# Editing a minibinder against the rhodanese domain of tRNA 2-selenouridine synthase

The target is the rhodanese domain of tRNA 2-selenouridine synthase from *Verminephrobacter eiseniae*.

Target sequence: FLHDVPLLDVRAPVEFAQGAFPGAVNHPLMDDAERHQVGLCYRQQGQPAAIALGQQLVSGHTRRERIAAWAAFAQAHPDGLLYCLRGGLRSQIALQWLHSEAGIAYPRVPGGYKALRMFLIDTTQ

Starting minibinder: DSEAQQQFFFGLLIFLDIPGEDATLSDLIEAAVYIAGQNEETEEFVLKAFSKLIGKKFETLEEIEEFYENNPDLYSDKYDLFDDLFEVANQ

Here is the predicted structure of the unmutated complex.
């Protein structure tokens, strides 16, 4: 079933590499380097600096390119879905940007957070 | 769908996605107020969004902070607050 539905994964590349739905394509909202830089900034300079850095890192040309990648996927796969994990917040943001900036309404994987998480749980503890 | 709205929710996501950090509702409210203070347009959006969510007119960011300090059990999960704000903002 899920192999037949085109899936757009907006998680970080390291998360995608640790486990994803078969056949999913990864176009991250924030990449591994950005998340690392933000985390380091938080530890060294605190919350305000980290938020400002994250907003800056995914802005301008970088932000436009990410939205363009999502738009290209959505246009190529009108029957596809966008997903992430952990409550779906990244999916909500990506869909908001996709709609606001590209005019595309696209669905996300409905509420399967626990089932999806259990299926994709990393076994390397 | 304004730039202010988009930047506000992305800022909250950045805060919530910091690895190895166990954020509380109070921490989320602090982050929301910080982002709101970045410019006048964002402050106006945040005041409106929280006012709509709670059903009480907030005229200052400090009033939002005081409300949640006085109602610490209003949400059991900080992600529920994010979801409710997002829904209210997109109505």

Every structure here is a computed model, and every gain, loss or tie is an estimate rather than a measurement.

## Step 1: D83Q

Asp83, in the binder's fifth helix, only grazes the target's Leu89 and Gln92. D83Q seems to enhance predicted affinity, and this design becomes the incumbent, the best so far and the base for the next substitution.

Gln83 hydrogen-bonds to the target's Gln92. Glutamine is one carbon longer than aspartate and can both donate and accept hydrogen bonds, which probably makes it the better partner.

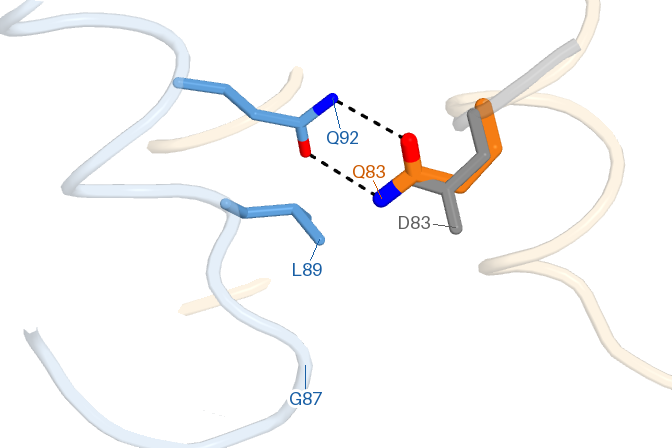
D83Q beside target Gly87, Leu89 and Gln92, with the old side chain in gray, the new one in orange and the target's residues in blue. Here and below, any dashes link polar atoms that lie close in one sampled model; a bond that most other predictions lack is treated as absent in the text.

## Step 2: E30R

Glu30, in the binder's second helix, brushes the target's Gln47. Following E30R, the modelled complex is about equally stable, so the incumbent stays.

Arg30 makes no lasting contact with the target. The position apparently sits too far out for even a charge reversal to matter.

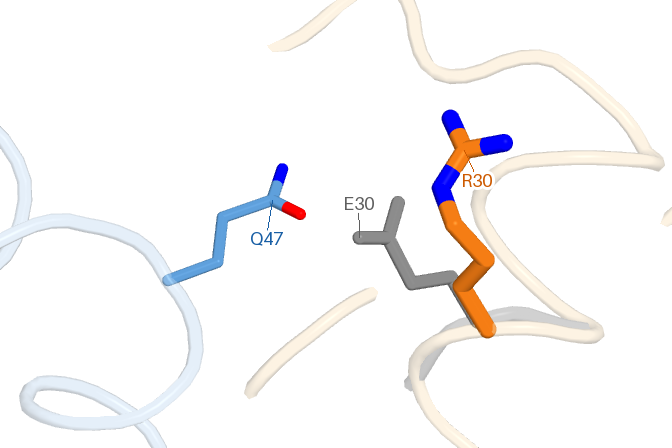
E30R near target Gln47.

## Step 3: Q5N

Gln5, early in the binder's first helix, has only glancing contact with the target's Gln96. With Q5N, the binder is predicted to bind about as before, and the substitution is dropped.

The binder's Asn5 and Asn90 both gain hydrogen bonds to Gln96, while its Glu21 stops packing against the target's Tyr42. These changes may cancel, or the new bonds may be worth little more than the bonds to water they replace.

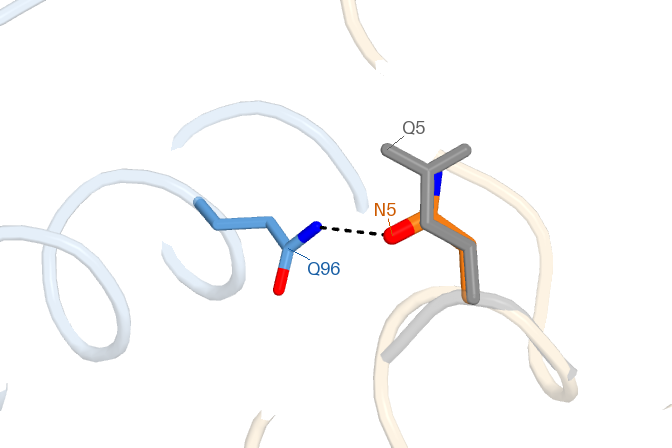
Q5N beside target Gln96.

## Step 4: F10V and G11H

Both positions lie in the binder's first helix. Phe10 nestles among the target's Leu29, Met30, Gln55, Val58 and Trp97, while Gly11 skims Ile51 and Gln55. Together, F10V and G11H seem to diminish predicted affinity sharply, and the incumbent stands.

The model cannot place this binder reliably, so there are no new contacts to read. Removing a large ring and adding bulk next door could each be harmful, and this step cannot separate them.

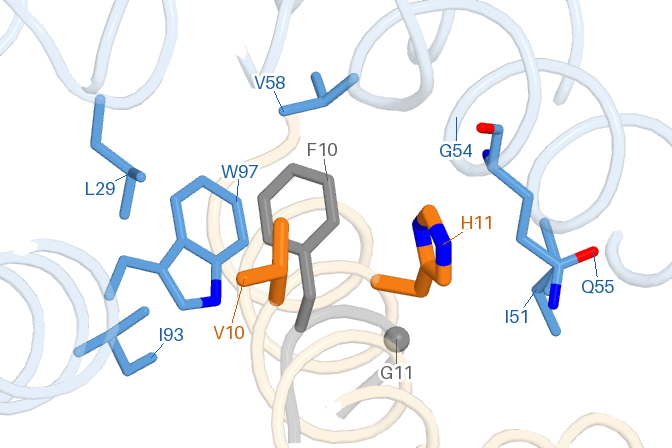
F10V and G11H with target Leu29, Ile51, Gly54, Gln55, Val58, Ile93 and Trp97.

## Step 5: F10V

This time the binder keeps Gly11, and only Phe10, in its largely hydrophobic pocket on the target, is replaced. Following F10V, the modelled complex is far less stable, and the design is discarded.

Val10 still touches the target's Gln55 and Trp97 but no longer reaches Leu29, Met30 or Val58. The binder's Gln6 also stops packing on the target's Gln96, although its Asp1 gains a hydrogen bond there. Valine appears too small to fill the pocket, which marks Phe10 as an anchor.

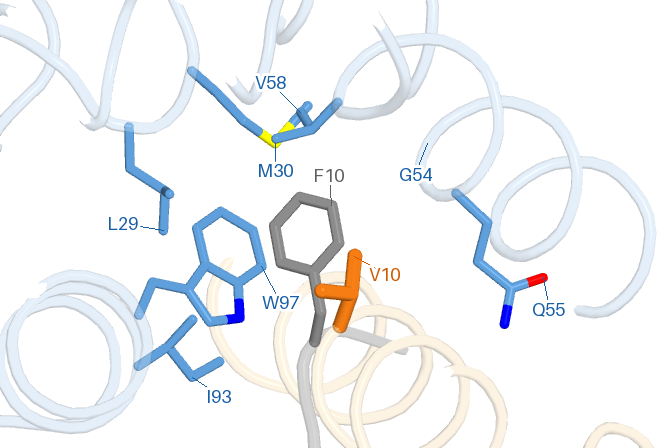
F10V amid target Leu29, Met30, Gly54, Gln55, Val58, Ile93 and Trp97.

## Step 6: A31L

Ala31, in the binder's second helix, lies just within reach of the target's Gln47 and Ile51. Carrying A31L, the binder is expected to bind less readily, so alanine stays.

Leu31 packs against both residues, and the binder's Gln83 gains a hydrogen bond to the backbone of target Gly87. However, the binder's Phe15 and Tyr34 lose their hold on Ile51, and Tyr34 loses its hydrogen bond to the backbone of target Pro48. Leucine probably crowds out neighbors that already cover this patch.

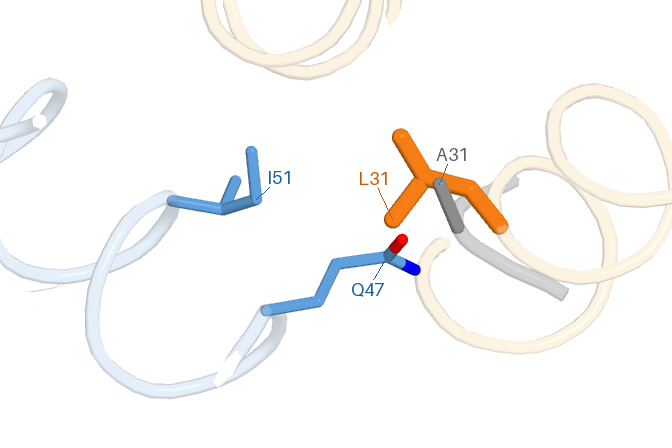
A31L beside target Gln47 and Ile51.

## Step 7: D27N and F86W

Asp27, in the binder's second helix, grazes the target's Gln47, and Phe86, in its fifth, rests on the target's Gln92 and Gln96. D27N and F86W seem to enhance predicted affinity, and both enter the incumbent.

Asn27 forms a hydrogen bond with Gln47 that involves the backbone. Trp86 keeps the old contacts and extends to the target's Ile93, while the binder's Gln6 gains a hydrogen bond to target Ser100. The broader ring and the new polar contacts are all plausible contributors, but neither substitution is tested alone.

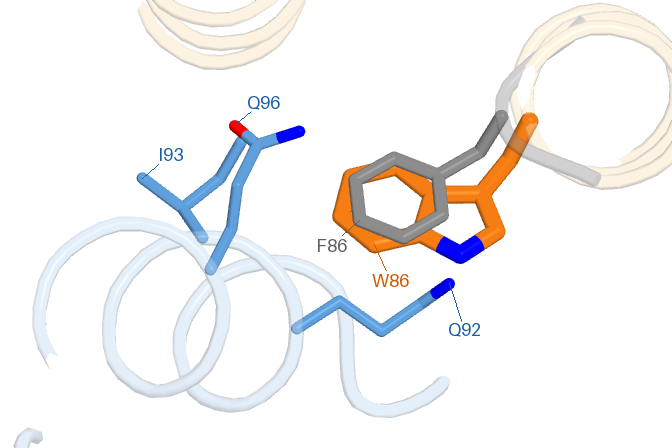
F86W against target Gln92, Ile93 and Gln96.

## Step 8: I18Y and I35L

Ile18, in the loop after the binder's first helix, packs on the target's Tyr42, and Ile35, in its second helix, packs on the target's Ile51. Following I18Y and I35L, the modelled complex is less stable, and neither is kept.

Leu35 preserves the Ile51 contact, which the binder's Ile14 now shares. Tyr18 leaves Tyr42 for the target's Arg35 and Val38, hydrogen-bonding to the Arg35 backbone. Elsewhere, the binder's Asp1, Gln6 and Asn27 lose contacts with target Gln96, Ser100 and Gln47, respectively. The larger ring may shift the whole binder, though I35L could share the blame.

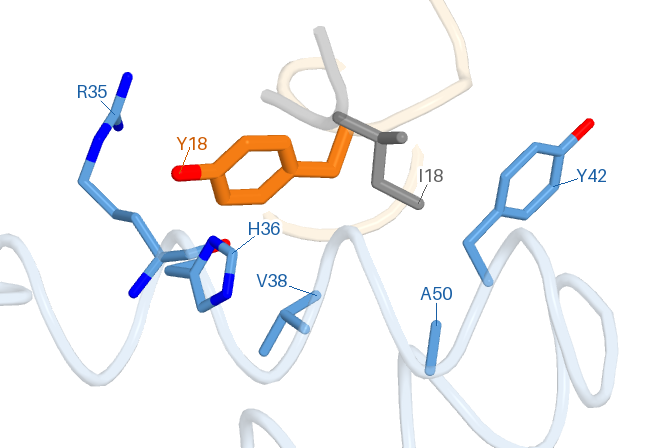
I18Y with target Arg35, His36, Val38, Tyr42 and Ala50.

## Step 9: F9N

Phe9, in the binder's first helix, makes only light contact with the target's Ile93 and Gln96. With F9N, the binder is predicted to bind much less readily, and the incumbent holds.

Asn9 packs on Ile93, and the binder's Asp1 loses its hydrogen bond to target Ser100. These changes hardly explain so large a drop. Perhaps Phe9 supports the binder's own fold, which a small polar residue with weak helix preference would do poorly.

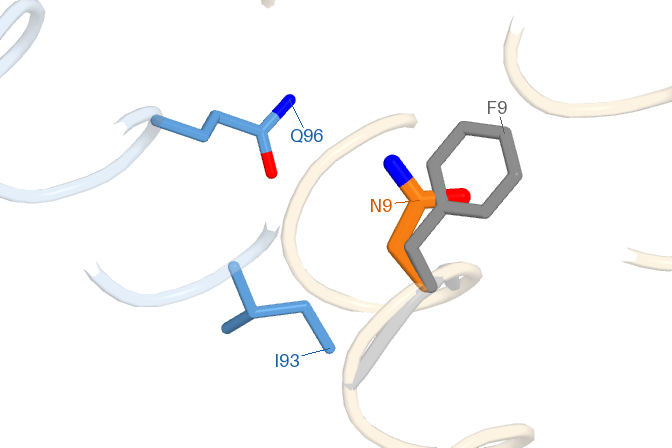
F9N near target Ile93 and Gln96.

## Step 10: D80E

Asp80, in the binder's fifth helix, has no consistent contact with the target. D80E seems to leave predicted affinity intact, and the incumbent is unchanged.

Glu80 keeps the same charge and also stays clear of the target. The binder's Gln6 loses its hydrogen bond to target Ser100, suggesting that this bond matters little.

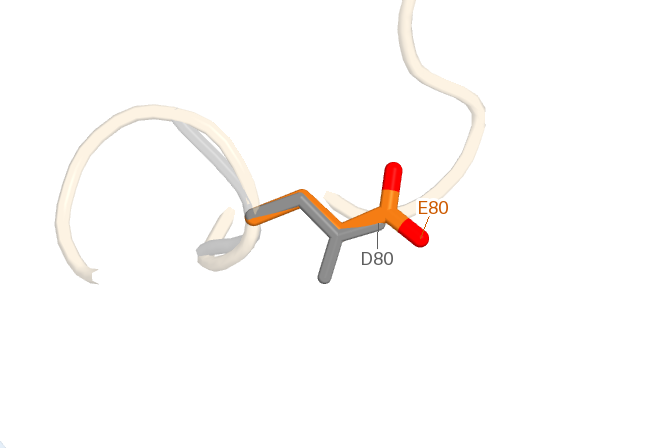
D80E, with no target residue close enough to be drawn.

## Step 11: E21K and Q83W

The binder's loop residue Glu21 leans on the target's Tyr42, and its Gln83 hydrogen-bonds to the target's Gln92. Following E21K and Q83W, the modelled complex is about as stable as before, so the pair is not adopted.

Lys21 keeps the packing on Tyr42 and adds a hydrogen bond to it. Trp83 trades the Gln92 bond for one to the backbone of target Gly87, and packs on Gly88, Leu89 and Gln92. The binder's Tyr79 and Phe82 also reach target Gly87 and Ile93, respectively. The extra contacts bring no net gain, though one substitution could be masking the other.

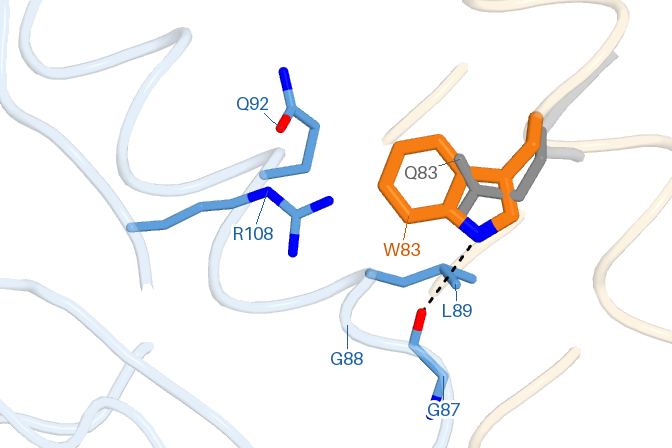
Q83W with target Gly87, Gly88, Leu89, Gln92 and Arg108.

## Step 12: L13V

Leu13, in the binder's first helix, packs against the target's Leu89, Arg90 and Ile93. Carrying L13V, the binder is expected to bind much as before, and the incumbent keeps leucine.

Val13 gives up Arg90 but retains Leu89 and Ile93. Those hydrophobic partners are probably what matters here, and a shorter side chain can still reach them.

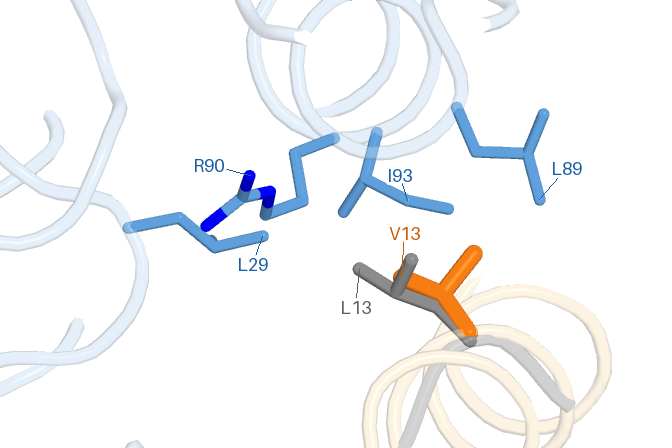
L13V among target Leu29, Leu89, Arg90 and Ile93.

## Step 13: G11A

The binder's Gly11 passes close to the target's Ile51 and Gln55 with little contact. G11A seems to diminish predicted affinity, so glycine remains.

The new methyl group packs on Gln55. The binder's Ile14 reaches target Met30, and its Asp17 gains a salt bridge to target Arg90. But the backbone-mediated hydrogen bond between binder Gln7 and Gln55 disappears, as do Asp1's contacts with target Gln96 and Ser100. Alanine usually suits a helix better than glycine, yet here even a methyl may push the helix out of position.

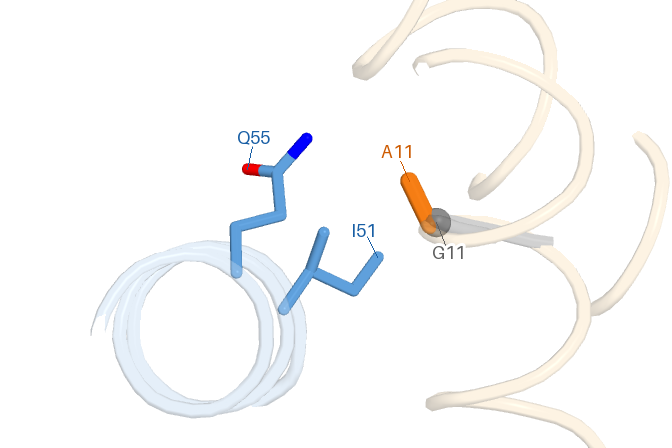
G11A facing target Ile51 and Gln55.

## Step 14: I18W

The binder's Ile18, which rests on the target's Tyr42, now changes alone. Following I18W, the modelled complex is less stable, and the substitution is set aside.

Trp18 spreads across the target's Arg35, Val38, Gly39 and Tyr42 and makes a backbone-mediated hydrogen bond with Gln47. As in step 8, the binder's Ile14 gains target Ile51 while its Asp1, Gln6 and Asn27 lose the same contacts. The repeated pattern suggests that a large aromatic here buys local packing at the expense of the overall fit.

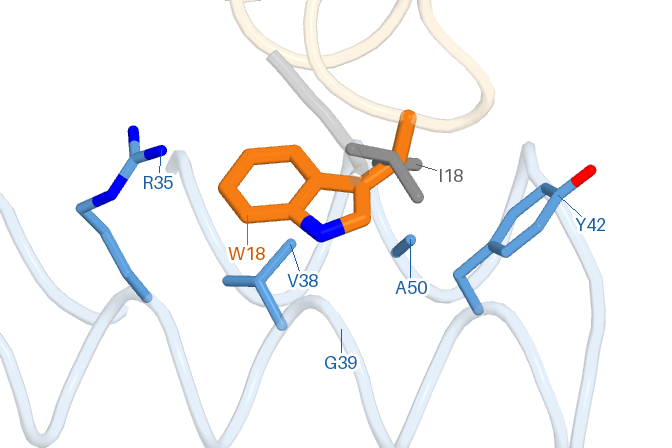
I18W with target Arg35, Val38, Gly39, Tyr42 and Ala50.

## Step 15: Q6Y and W86T

Gln6, in the binder's first helix, hydrogen-bonds to the target's Arg63 and Ser100 and packs on Gln96 and Trp97. The binder's Trp86 covers the target's Gln92, Ile93 and Gln96. With Q6Y and W86T, the binder is predicted to bind far less readily, and both are rejected.

Tyr6 keeps the packing but loses the hydrogen bonds, and Thr86 scarcely reaches Gln92. The binder's Asp1 and Asn27 lose contacts too, and its Glu3 comes near the like-charged target Glu101. Binder Phe9 now packs on Ile93, apparently without compensating. Either the lost polar bonds or the missing ring could drive the decline.

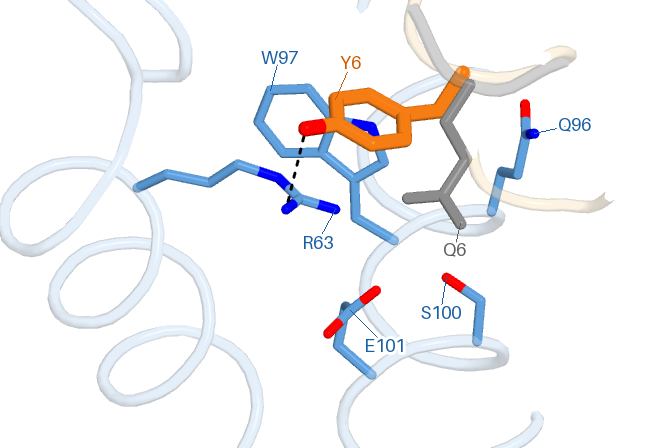
Q6Y with target Arg63, Gln96, Trp97, Ser100 and Glu101.

## Step 16: L13R

The binder's Leu13 sits against the target's Leu89, Arg90 and Ile93. L13R seems to diminish predicted affinity, leaving the incumbent in place.

Arg13 packs on the same residues but brings a positive charge close to Arg90, and the binder's Asp1 loses its bond to target Ser100. Since valine is tolerated, the likely problem is charge, both repelled by Arg90 and awkward on a hydrophobic patch.

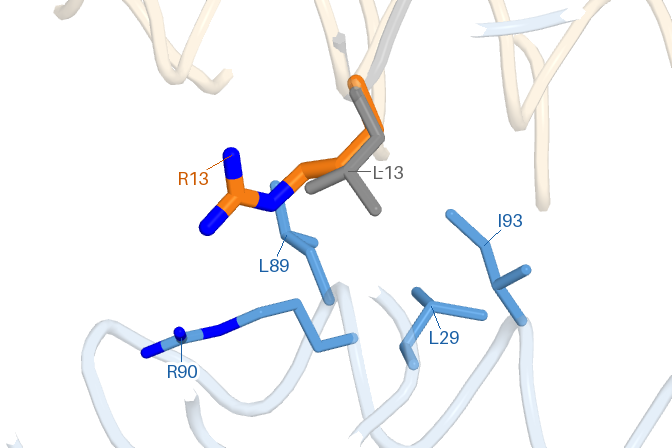
L13R among target Leu29, Leu89, Arg90 and Ile93.

## Step 17: E30K and F82M

The binder's Glu30 brushes the target's Gln47, and Phe82, in its fifth helix, packs on the target's Leu89. Following E30K and F82M, the modelled complex is less stable, and neither is carried forward.

Lys30 stays peripheral, and Met82 still meets Leu89. The binder's Trp86 and Phe9 gain target Leu89 and Ile93, respectively, but its Tyr79 slips off Leu89, and its Asp1 and Asn27 lose hydrogen bonds. Because E30R is neutral, suspicion falls on swapping a rigid ring for flexible methionine, though F82M is never isolated.

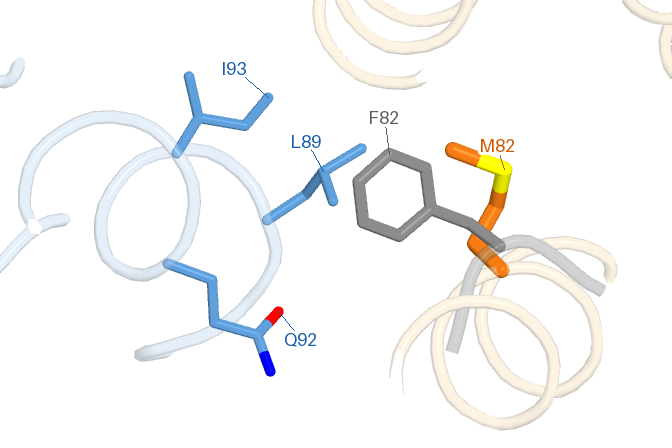
F82M near target Leu89, Gln92 and Ile93.

## Step 18: F15L

Phe15, in the binder's first helix, packs on the target's Gln47 and Ile51. Carrying F15L, the binder is expected to bind more readily, and this design becomes the incumbent.

Leu15 keeps both contacts. The binder's Ile14 now reaches target Met30, while its Asp17 packs on target Arg90 and gains a backbone-mediated hydrogen bond with Arg35. The smaller side chain may let the helix settle more snugly.

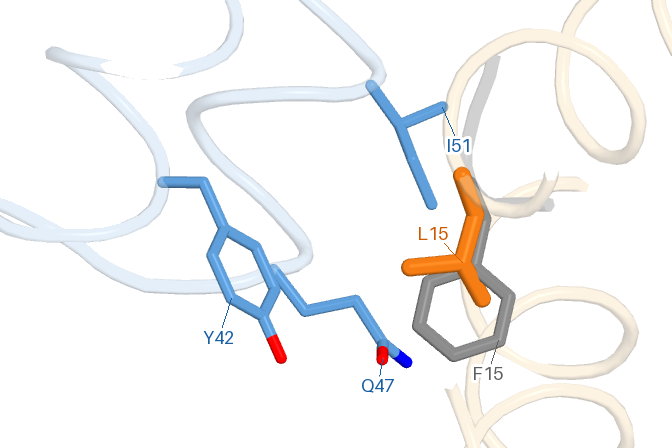
F15L with target Tyr42, Gln47 and Ile51.

## The final design

The best design overall comes from step 18 and combines F15L, D27N, D83Q and F86W. It is predicted to bind far better than the starting minibinder, and its interface is modelled with confidence.

Final sequence: DSEAQQQFFFGLLILLDIPGEDATLSNLIEAAVYIAGQNEETEEFVLKAFSKLIGKKFETLEEIEEFYENNPDLYSDKYDLFQDLWEVANQ

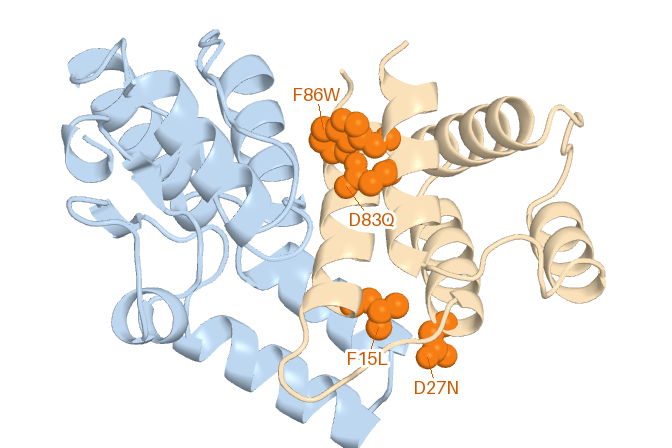
The final complex, with the target in pale blue, the binder in pale orange and the side chains that differ from the start as orange spheres.

## What this target wants from a binder

The predictions favor an interface built on the binder's first helix. Phe10 supplies a large hydrophobic anchor for the target pocket lined by Leu29, Met30, Val58 and Trp97. Binder position 13 suits leucine or valine against target Leu89 and Ile93, position 15 does better with leucine than phenylalanine, and position 11 favors glycine. Binder Phe9 is worth keeping despite its light contact.

On the flank, the best model lays the binder's Tyr79 and Phe82 on target Leu89, and its Trp86 across target Gln92, Ile93 and Gln96, though these rings are not tested singly. Among polar contacts, binder Gln83 pairing with target Gln92 has the most direct support. The model also pairs binder Gln6 with target Arg63, binder Asn27 with target Gln47, and binder Asp17 with target Arg35, Arg86 and Arg90.

The predictions argue against shrinking the binder's Phe10, placing a positive charge at its position 13, or adding bulk at positions 11, 18 and 31. New contacts at those last sites come with losses elsewhere, so the models favor side chains that fit without displacing their neighbors.